Interviewer: The starting design is a nanobody against a HEPN domain-containing protein from Candidatus Falkowbacteria.

Target: MKTTKQQEINFLQIRSFLESVERRLKKAEQILKVDEQSGFQAAYEAMIRASLGFMLSFGRRPRSTVGHHKIIIEFVGQKFGNKYVSLIGSFDEMRKKRNKAIYEPFGTIGEKEAADAIKTAKEFIGIVYNHIRDKDRQPTLKI

Nanobody: EVQLVESGGGLVQAGGSLRLSCVASGIDVDELLLAWYRQPPGNERDWVATIFLGVTDYADSVKGRFTVSRDNAKNTLYLQMNSLEPEDTATYYCWDELTEIWGQGTLVTVSS

This is the structural model for those sequences.
């Protein structure tokens, strides 16, 4: 059988995972104070982690294939809809900046870029968290 | 920086067992999608197994013989390989979804 398995939704597990994402975002704020590049990377990683929890809330899990951050961002963008095109665009630009920083050892993330990354991450993760909380409270009466 | 280091490879007779380790540093192993891949000599890398939020998945060729697990205290991902066959001969790699970083690999040779 060649189908990707649909994972059963476990909202307690997803909520616990998102709580860890919030803790990592707070660490990213602290890291930013001493190292803008590391703070930027930590903010981006928190957003990717939130995106994985978001996918799981739809009963989906990523395929085990290489290089799929862009695909994860596209999934989130499709589900977020047109209202959030600018936010998802910022997320994808962060992916590109993170990739550039990995391959350019003397490239720097400036203070403004790192602060903007934290701000974007807070907005994005808040939207994901509210989505998970709202879905967890909805009854599944029409099965 | 972020690193994944595989170990535990070696020469083993067919039917034998081997346990591979992937030690992560710079990331927490319990919060990510982690996978094992293998590259048989002269071939491309093939997916072997994945763990995501405690849920595991396996390639059909290894189901029932291989088990992936993790030890959060040691920040280590394991691949337990049982009932090894010569076709399992490959360099085994650990891979992390978040950082998109590969380990350097550990060679497993299964003799008949």
């Amino acid at each position: 059988m060649k189908t990707t398995k649909q994972q059963e939704i476990n909202f307690l597990q997803i909520r616990s995972f998102l709580e860890s994402v919030e803790r990592r975002l707070k660490k990213a704020e602290q890291i930013l104070k001493v190292d803008e590049q590391s703070g930027f990377q930590a903010a981006y990683e928190a957003m990717i982690r939130a995106s994985l929890g978001f996918m799981l809330s739809f009963g989906r899990r990523p395929r085990s294939t290489v290089g799929h951050h862009k695909i994860i961002i596209e999934f989130v963008g499709q589900k977020f809809g047109n209202k959030y095109v600018s936010l998802i665009g910022s997320f994808d630009e962060m992916r590109k900046k993170r990739n550039k920083a990995i391959y350019e050892p003397f490239g720097t993330i400036g203070e403004k870029e790192a602060a903007d990354a934290i701000k974007t991450a807070k907005e994005f993760i808040g939207i994901v968290y509210n989505h998970i909380r709202d879905k967890d409270r909805q009854p599944t009466l029409k099965i | 920086e972020v690193q994944l280091v595989e170990s535990g490879g070696g020469l083993v007779q067919a039917g034998g067992s081997l346990r591979l380790s992937c030690v992560a540093s710079g990331i927490d192993v319990d919060e990510l999608l982690l996978a094992w891949y293998r590259q048989p000599p002269g071939n491309e890398r093939d997916w072997v197994a994945t763990i995501f939020l405690g849920v595991t998945d396996y390639a059909d060729s290894v189901k029932g013989r291989f088990t992936v697990s993790r030890d959060n205290a040691k920040n280590t991902l394991y691949l337990q390989m049982n009932s090894l066959e010569p076709e399992d001969t490959a360099t085994y790699y650990c891979w992390d979804e978040l950082t998109e970083i590969w380990g350097q690999g550990t060679l497993v040779t299964v003799s008949s």

How does it sit?

Designer: Its loops lie against a largely helical site. Numbering each chain sequentially, the nanobody's Glu31 in CDR1, Asp57 in CDR2 and Glu100 in CDR3 form salt bridges with the target's Arg24, Arg61 and Arg98. Binder residues Phe52, Leu53 and Leu98 meet target Leu52, Phe17 and Ile48. All structures and outcomes here come from a prediction model, and real binding may differ.

Interviewer: Each trial swaps binder residues in the parent, the best design so far. First is Leu98Gln, where leucine touches target Ile48 and makes a backbone hydrogen bond to His69. What is the expected effect?

Designer: It is expected to diminish binding. The model cannot place the variant reliably, perhaps because a polar amide suits that greasy spot poorly.

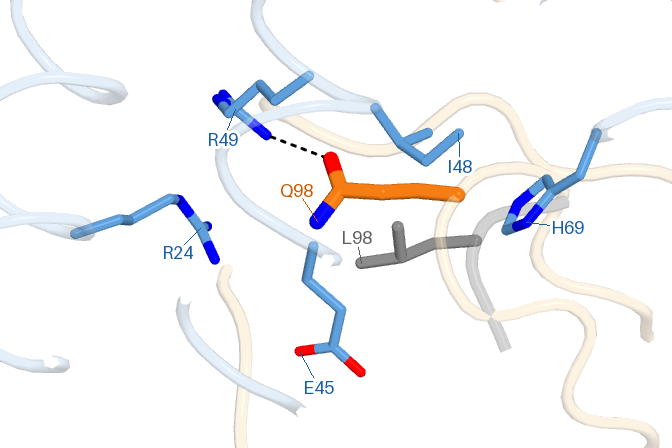
Leu98Gln near target Ile48, Arg49 and His69, with the old side chain gray, the new one orange and target residues blue. The close-ups each come from a single predicted structure, whose polar contacts are dashed; the text follows the consensus of the predictions, so the two can differ.

Interviewer: Next come Asp57Tyr and Thr99Ile. The aspartate pairs with target Arg61, and the threonine has a backbone hydrogen bond to target Arg98. Is this an improvement?

Designer: No, it's a predicted step backward, with no dependable pose. Tyrosine cannot keep the salt bridge, though either swap could be responsible.

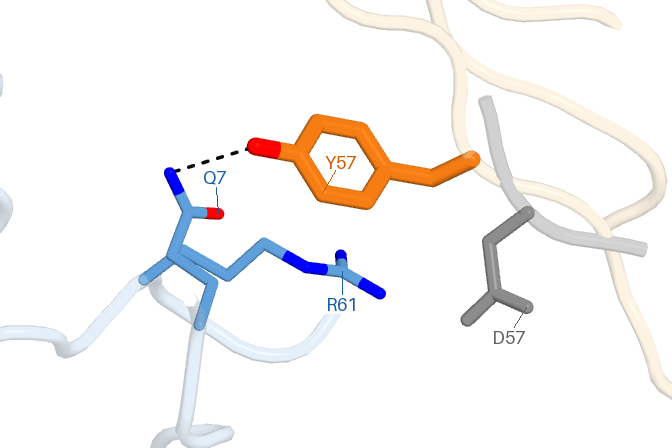
Asp57Tyr beside target Gln7 and Arg61.

Interviewer: Now Asp57Tyr comes with Glu100Gln, whose glutamate touches target His69 and pairs with Arg98. Should this bind worse than the parent?

Designer: Yes, worse, and its placement is uncertain. Removing two acids that face arginines is a plausible cause, but their effects can't be separated.

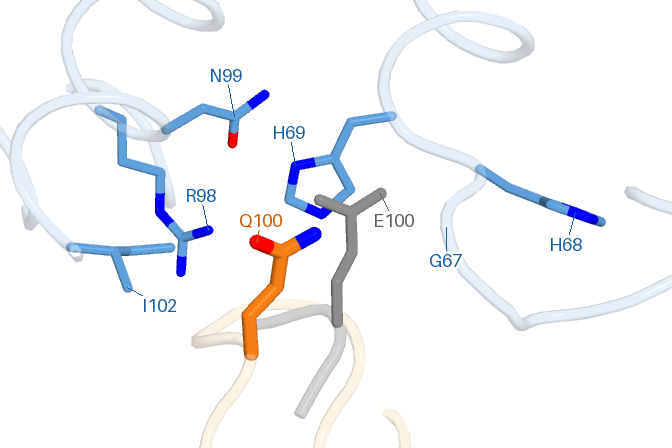
Glu100Gln near target His69, Arg98 and Asn99.

Interviewer: What do you expect from Leu53Ile with Thr99Arg? Leu53 rests on target Phe17 and has a backbone bond to Gln13, while Thr99 bonds to Arg98.

Designer: Weaker predicted binding, without a settled pose. I suspect the new positive charge near target Arg98, though this pair doesn't isolate it.

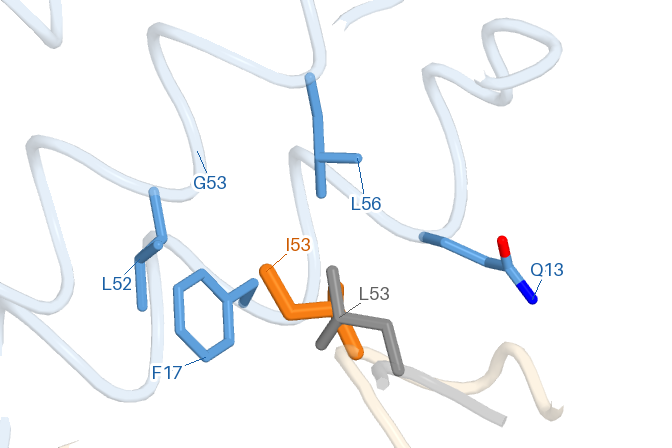
Leu53Ile near target Gln13, Phe17 and Leu56.

Interviewer: Take Val55His with Thr99Ile. The valine touches target Gln7, and the threonine has that bond to Arg98. Does this improve on the parent?

Designer: No, it's predicted to be on par. His55 adds a hydrogen bond to Gln7, while Ile99 trades the Arg98 bond for contact with target Glu45. Isoleucine is tolerable here, which points toward Asp57Tyr as the trouble in their earlier pairing.

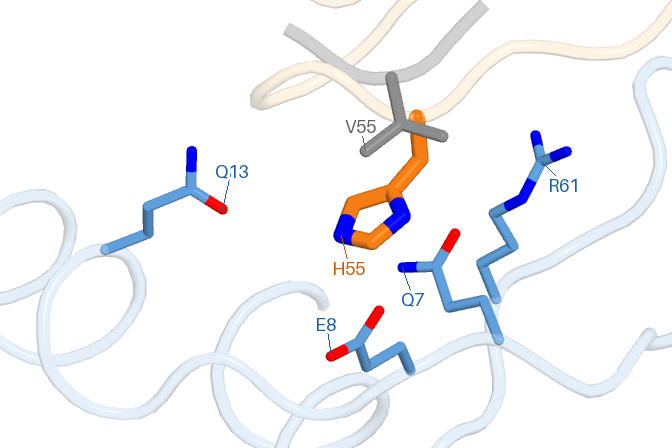
Val55His near target Gln7, Gln13 and Arg61.

Interviewer: Then Leu53Ile with Leu98Thr, replacing the leucines against target Phe17 and Ile48. Should binding be worse?

Designer: No, it should be about the same. Ile53 loses its backbone bond but touches Gln13, Phe17 and Leu56. Thr98 meets Glu45 and Arg49 and keeps the His69 bond, and binder Leu33 gains contact with target Leu52. So a small, branched, partly polar residue can apparently serve at 98, and Arg99 looks the likelier earlier culprit.

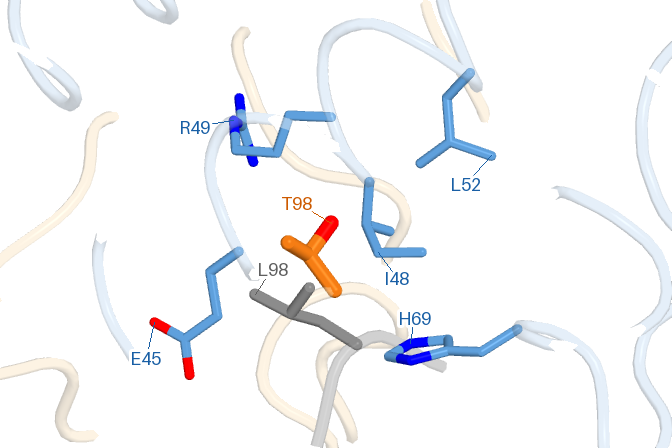
Leu98Thr among target Glu45, Ile48, Arg49 and His69.

Interviewer: What is the expected effect of Asp28Leu with Leu98Asn? Asp28 in CDR1 has no lasting target contact, and Leu98 lies against Ile48.

Designer: Binding is expected to weaken, and the model finds no reliable arrangement. That echoes glutamine at 98, suggesting amides fit badly there, although Asp28Leu may contribute.

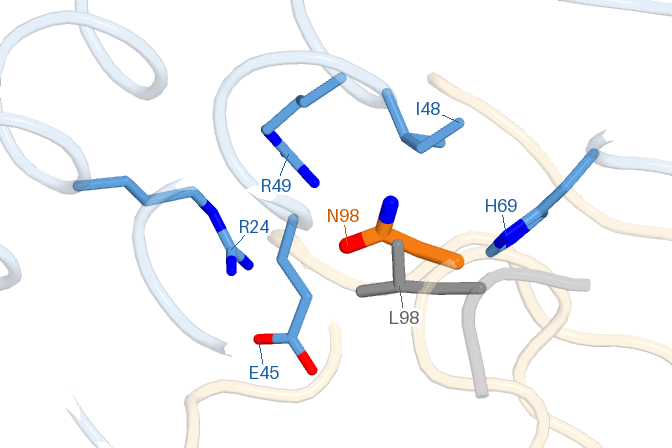
Leu98Asn near target Ile48, Arg49 and His69.

Interviewer: Glu97Val changes a CDR3 residue with a backbone bond to target His69. Is it an improvement?

Designer: No, the prediction is level with the parent. Valine keeps that bond and touches His68, so the acid seems dispensable.

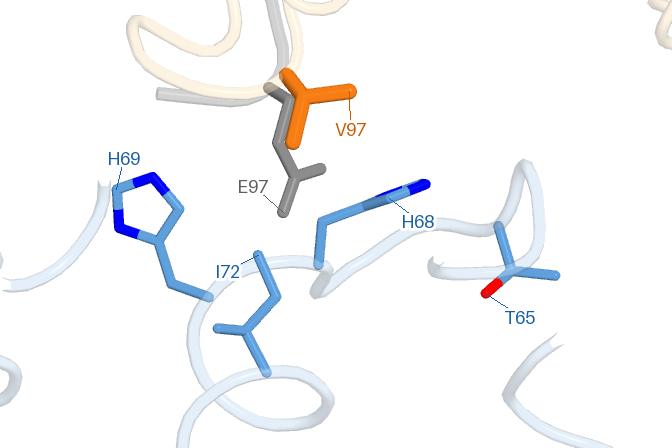
Glu97Val near target His68, His69 and Ile72.

Interviewer: Val55Gly removes the side chain that touches target Gln7. Should it bind worse?

Designer: No, it should bind better, and it becomes the parent. Gly55 only grazes Gln7 and Arg61, while binder Leu33 gains contact with target Leu52. Glycine's flexibility may let CDR2 settle more comfortably, but the contacts alone don't establish why.

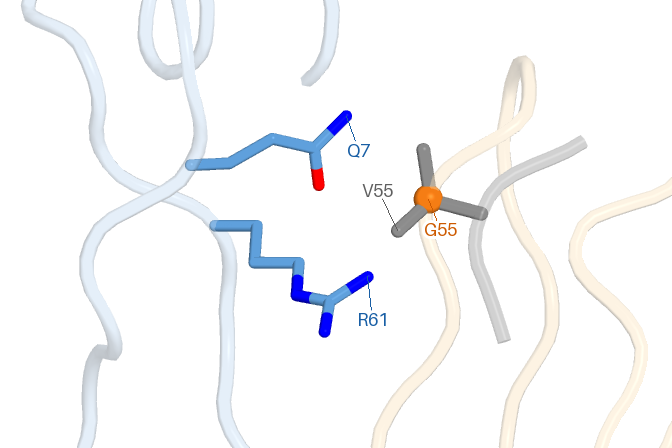
Val55Gly beside target Gln7 and Arg61.

Interviewer: In this parent, Leu53 touches target Phe17 and Leu56 and keeps its Gln13 bond. What should Leu53Val do?

Designer: It is expected to make no real difference. Valine holds both hydrophobic contacts, and the backbone bond moves to Gln7. Elsewhere, small gains and losses seem to cancel, with binder Leu33 reaching Phe17 as Phe52 leaves it.

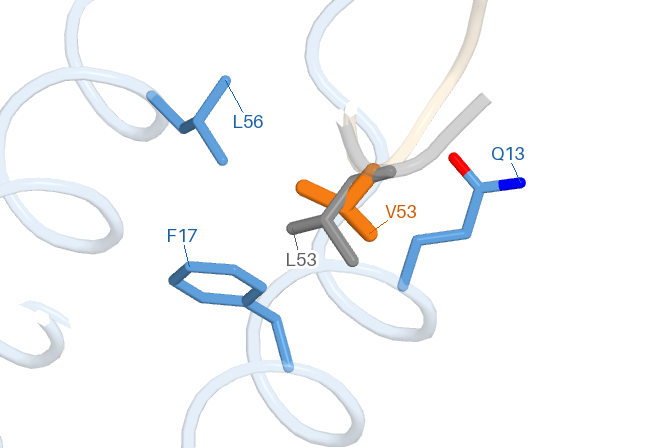
Leu53Val near target Gln13, Phe17 and Leu56.

Interviewer: Now Phe52Val with Leu98Trp. The binder's Phe52 covers target Phe17, Leu52 and Leu56, and Leu98 now touches Arg49 and Leu52. Is that an improvement?

Designer: No, it's a large predicted step backward, with no trustworthy pose. Valine may leave the hydrophobic patch underfilled, tryptophan may crowd its site, or both.

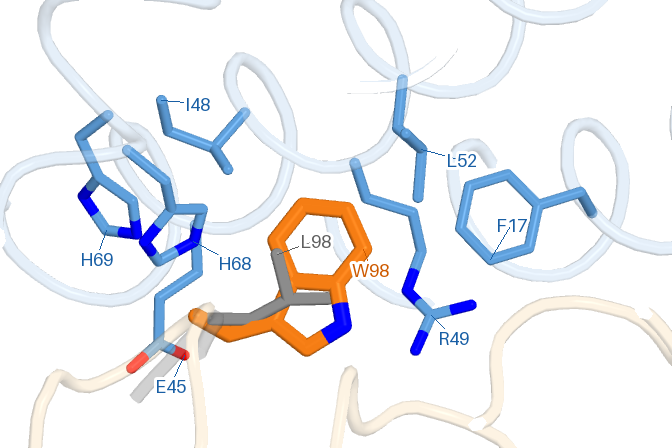
Leu98Trp among target Ile48, Arg49, Leu52 and His69.

Interviewer: Leu98Ile alone changes that same leucine against Arg49 and Leu52. Should it bind worse than the parent?

Designer: No, it should bind better, and it carries forward. Ile98 keeps both contacts and recovers Ile48 and the backbone bond to His69. Like threonine, it branches close to the backbone, and its fully nonpolar surface probably fills this site more snugly.

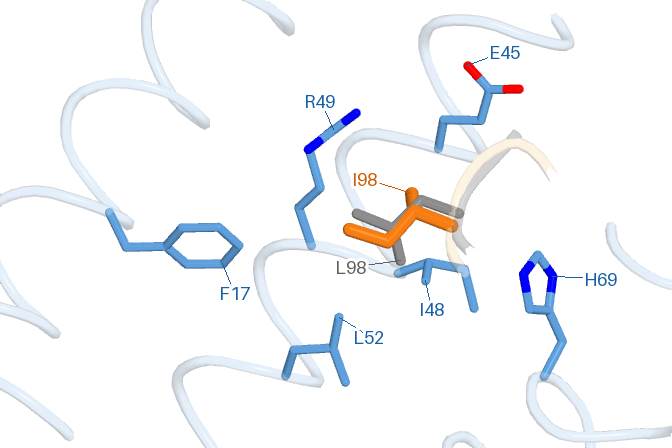
Leu98Ile among target Ile48, Arg49, Leu52 and His69.

Interviewer: Next are Leu33Phe and Glu97Leu. Leu33 in CDR1 touches target Leu52. Glu97 now contacts His68 and hydrogen bonds to Ser64, besides its backbone bond to His69. What is the expected effect?

Designer: They are expected to enhance binding greatly, giving a new parent. Both residues reach target Pro62, while Phe33 keeps Leu52 and Leu97 keeps His68 and His69. Binder Thr50 switches its hydrogen bond from Ser64 to Arg61, and backbone bonds from Leu53 and Thr56 disappear. Burying the proline's nonpolar ring probably outweighs the lost bonds, but neither swap can claim the gain alone.

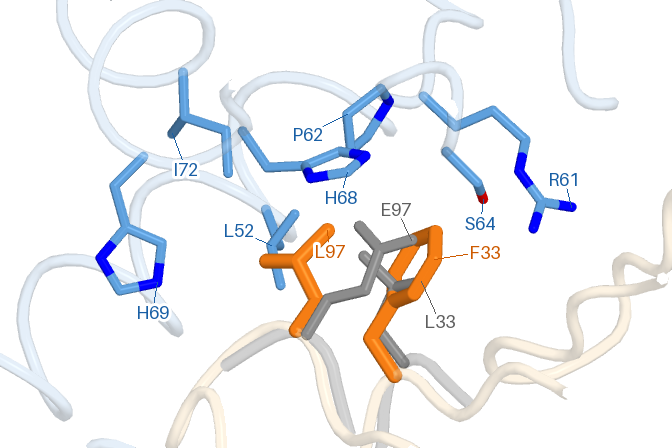
Glu97Leu and Leu33Phe around target Leu52, Pro62, His68 and His69.

Interviewer: Next door, binder Leu32 just brushes target Arg49. Is Leu32Phe an improvement?

Designer: No, it's predicted to be a big step backward. Phe32 finds no stable contact, and despite some gains elsewhere, binder Ile27, Glu31 and Phe33 lose target Arg24, Ser20 and Pro62, respectively. The larger ring may distort CDR1.

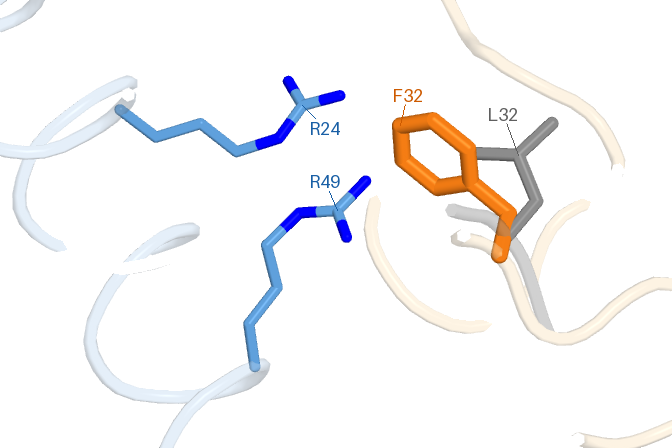
Leu32Phe near target Arg24 and Arg49.

Interviewer: Leu97Thr replaces the leucine against target Pro62 and His68. Should it bind worse?

Designer: Yes, much worse, by prediction. Thr97 retains only the backbone bond to His69, and binder Phe33 also loses Pro62. Threonine is probably too short and polar to cover the proline. Valine's earlier tie with glutamate likewise suggests that reach matters.

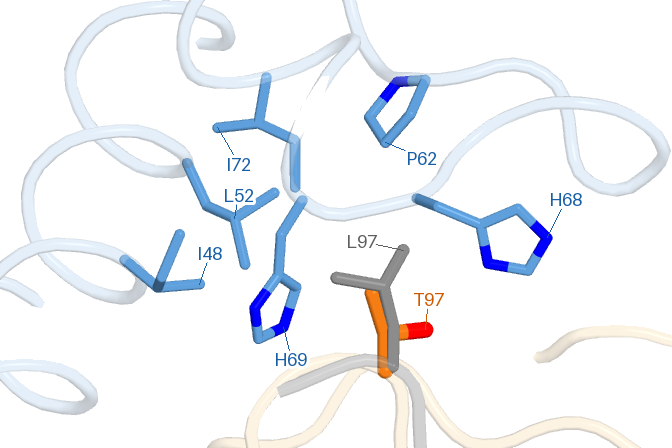
Leu97Thr near target Pro62, His68 and His69.

Interviewer: What is the expected effect of Glu100Arg, where the glutamate touches target His69 and pairs with Arg98?

Designer: It is expected to diminish binding sharply, and the model cannot dock it with confidence. Attraction to Arg98 presumably turns into repulsion, consistent with the setback in the pair containing Glu100Gln.

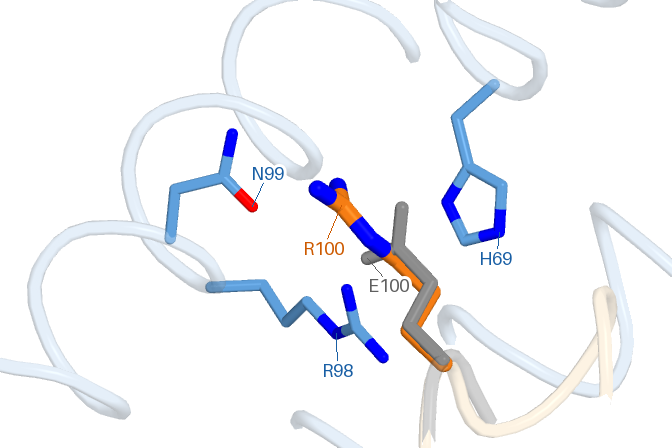
Glu100Arg laid onto the parent's pose, near target His69, Arg98 and Asn99.

Interviewer: In this parent, Asp57 forms its salt bridge with target Lys5. Is Asp57Ile an improvement?

Designer: No, predicted binding falls a long way. Ile57 touches Arg61 but cannot pair with a charge. Binder Phe33 and Phe52 gain contacts, yet Glu31 loses Ser20 and its salt bridge to Arg23, and Ile27 loses Arg24. Together with the tyrosine trials, this suggests the acid helps hold the whole nanobody in position.

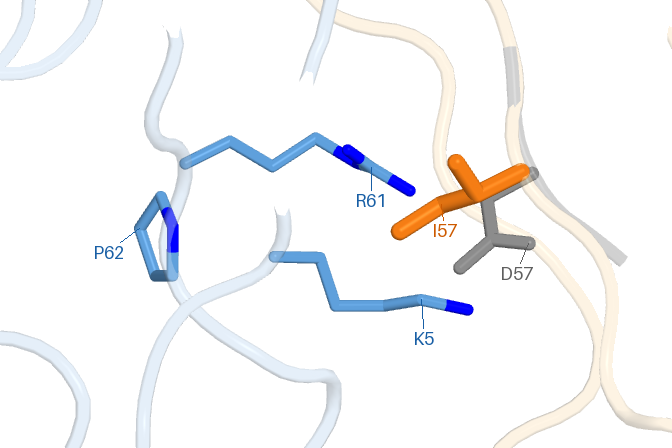
Asp57Ile near target Lys5, Arg61 and Pro62.

Interviewer: Which design is best overall?

Designer: The one carrying Leu33Phe, Val55Gly, Glu97Leu and Leu98Ile. It is predicted to bind far better than the start, with a confidently modelled interface.

Final sequence: EVQLVESGGGLVQAGGSLRLSCVASGIDVDELFLAWYRQPPGNERDWVATIFLGGTDYADSVKGRFTVSRDNAKNTLYLQMNSLEPEDTATYYCWDLITEIWGQGTLVTVSS

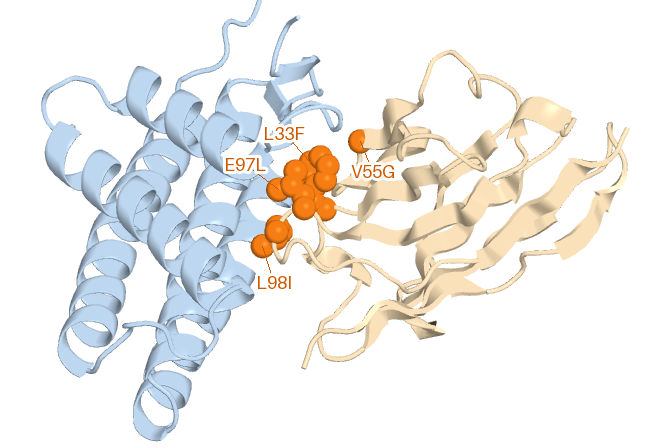
The final complex, with the target pale blue, the binder pale orange and side chains that differ from the start as orange spheres.

Interviewer: So what does this target want from a binder?

Designer: The predictions favor a hydrophobic center flanked by acids. Binder Phe52 and an aliphatic residue at 53 cover target Phe17 and Leu56. Isoleucine at 98 fits against Ile48, Arg49 and Leu52, while Phe33 and Leu97 together cover Pro62. The backbone at 97 and 98 bonds to His69, and glycine does best of the residues tried at 55.

Around that center, they favor Asp57 facing Lys5 or Arg61 and Glu100 facing Arg98. Glu31 also pairs with Arg23 and Arg24, though it is never varied. They argue against removing the acids at 57 and 100, or placing phenylalanine at 32, threonine at 97 or glutamine at 98. On the weaker evidence of paired swaps, they also discourage arginine at 99, valine at 52, and asparagine or tryptophan at 98.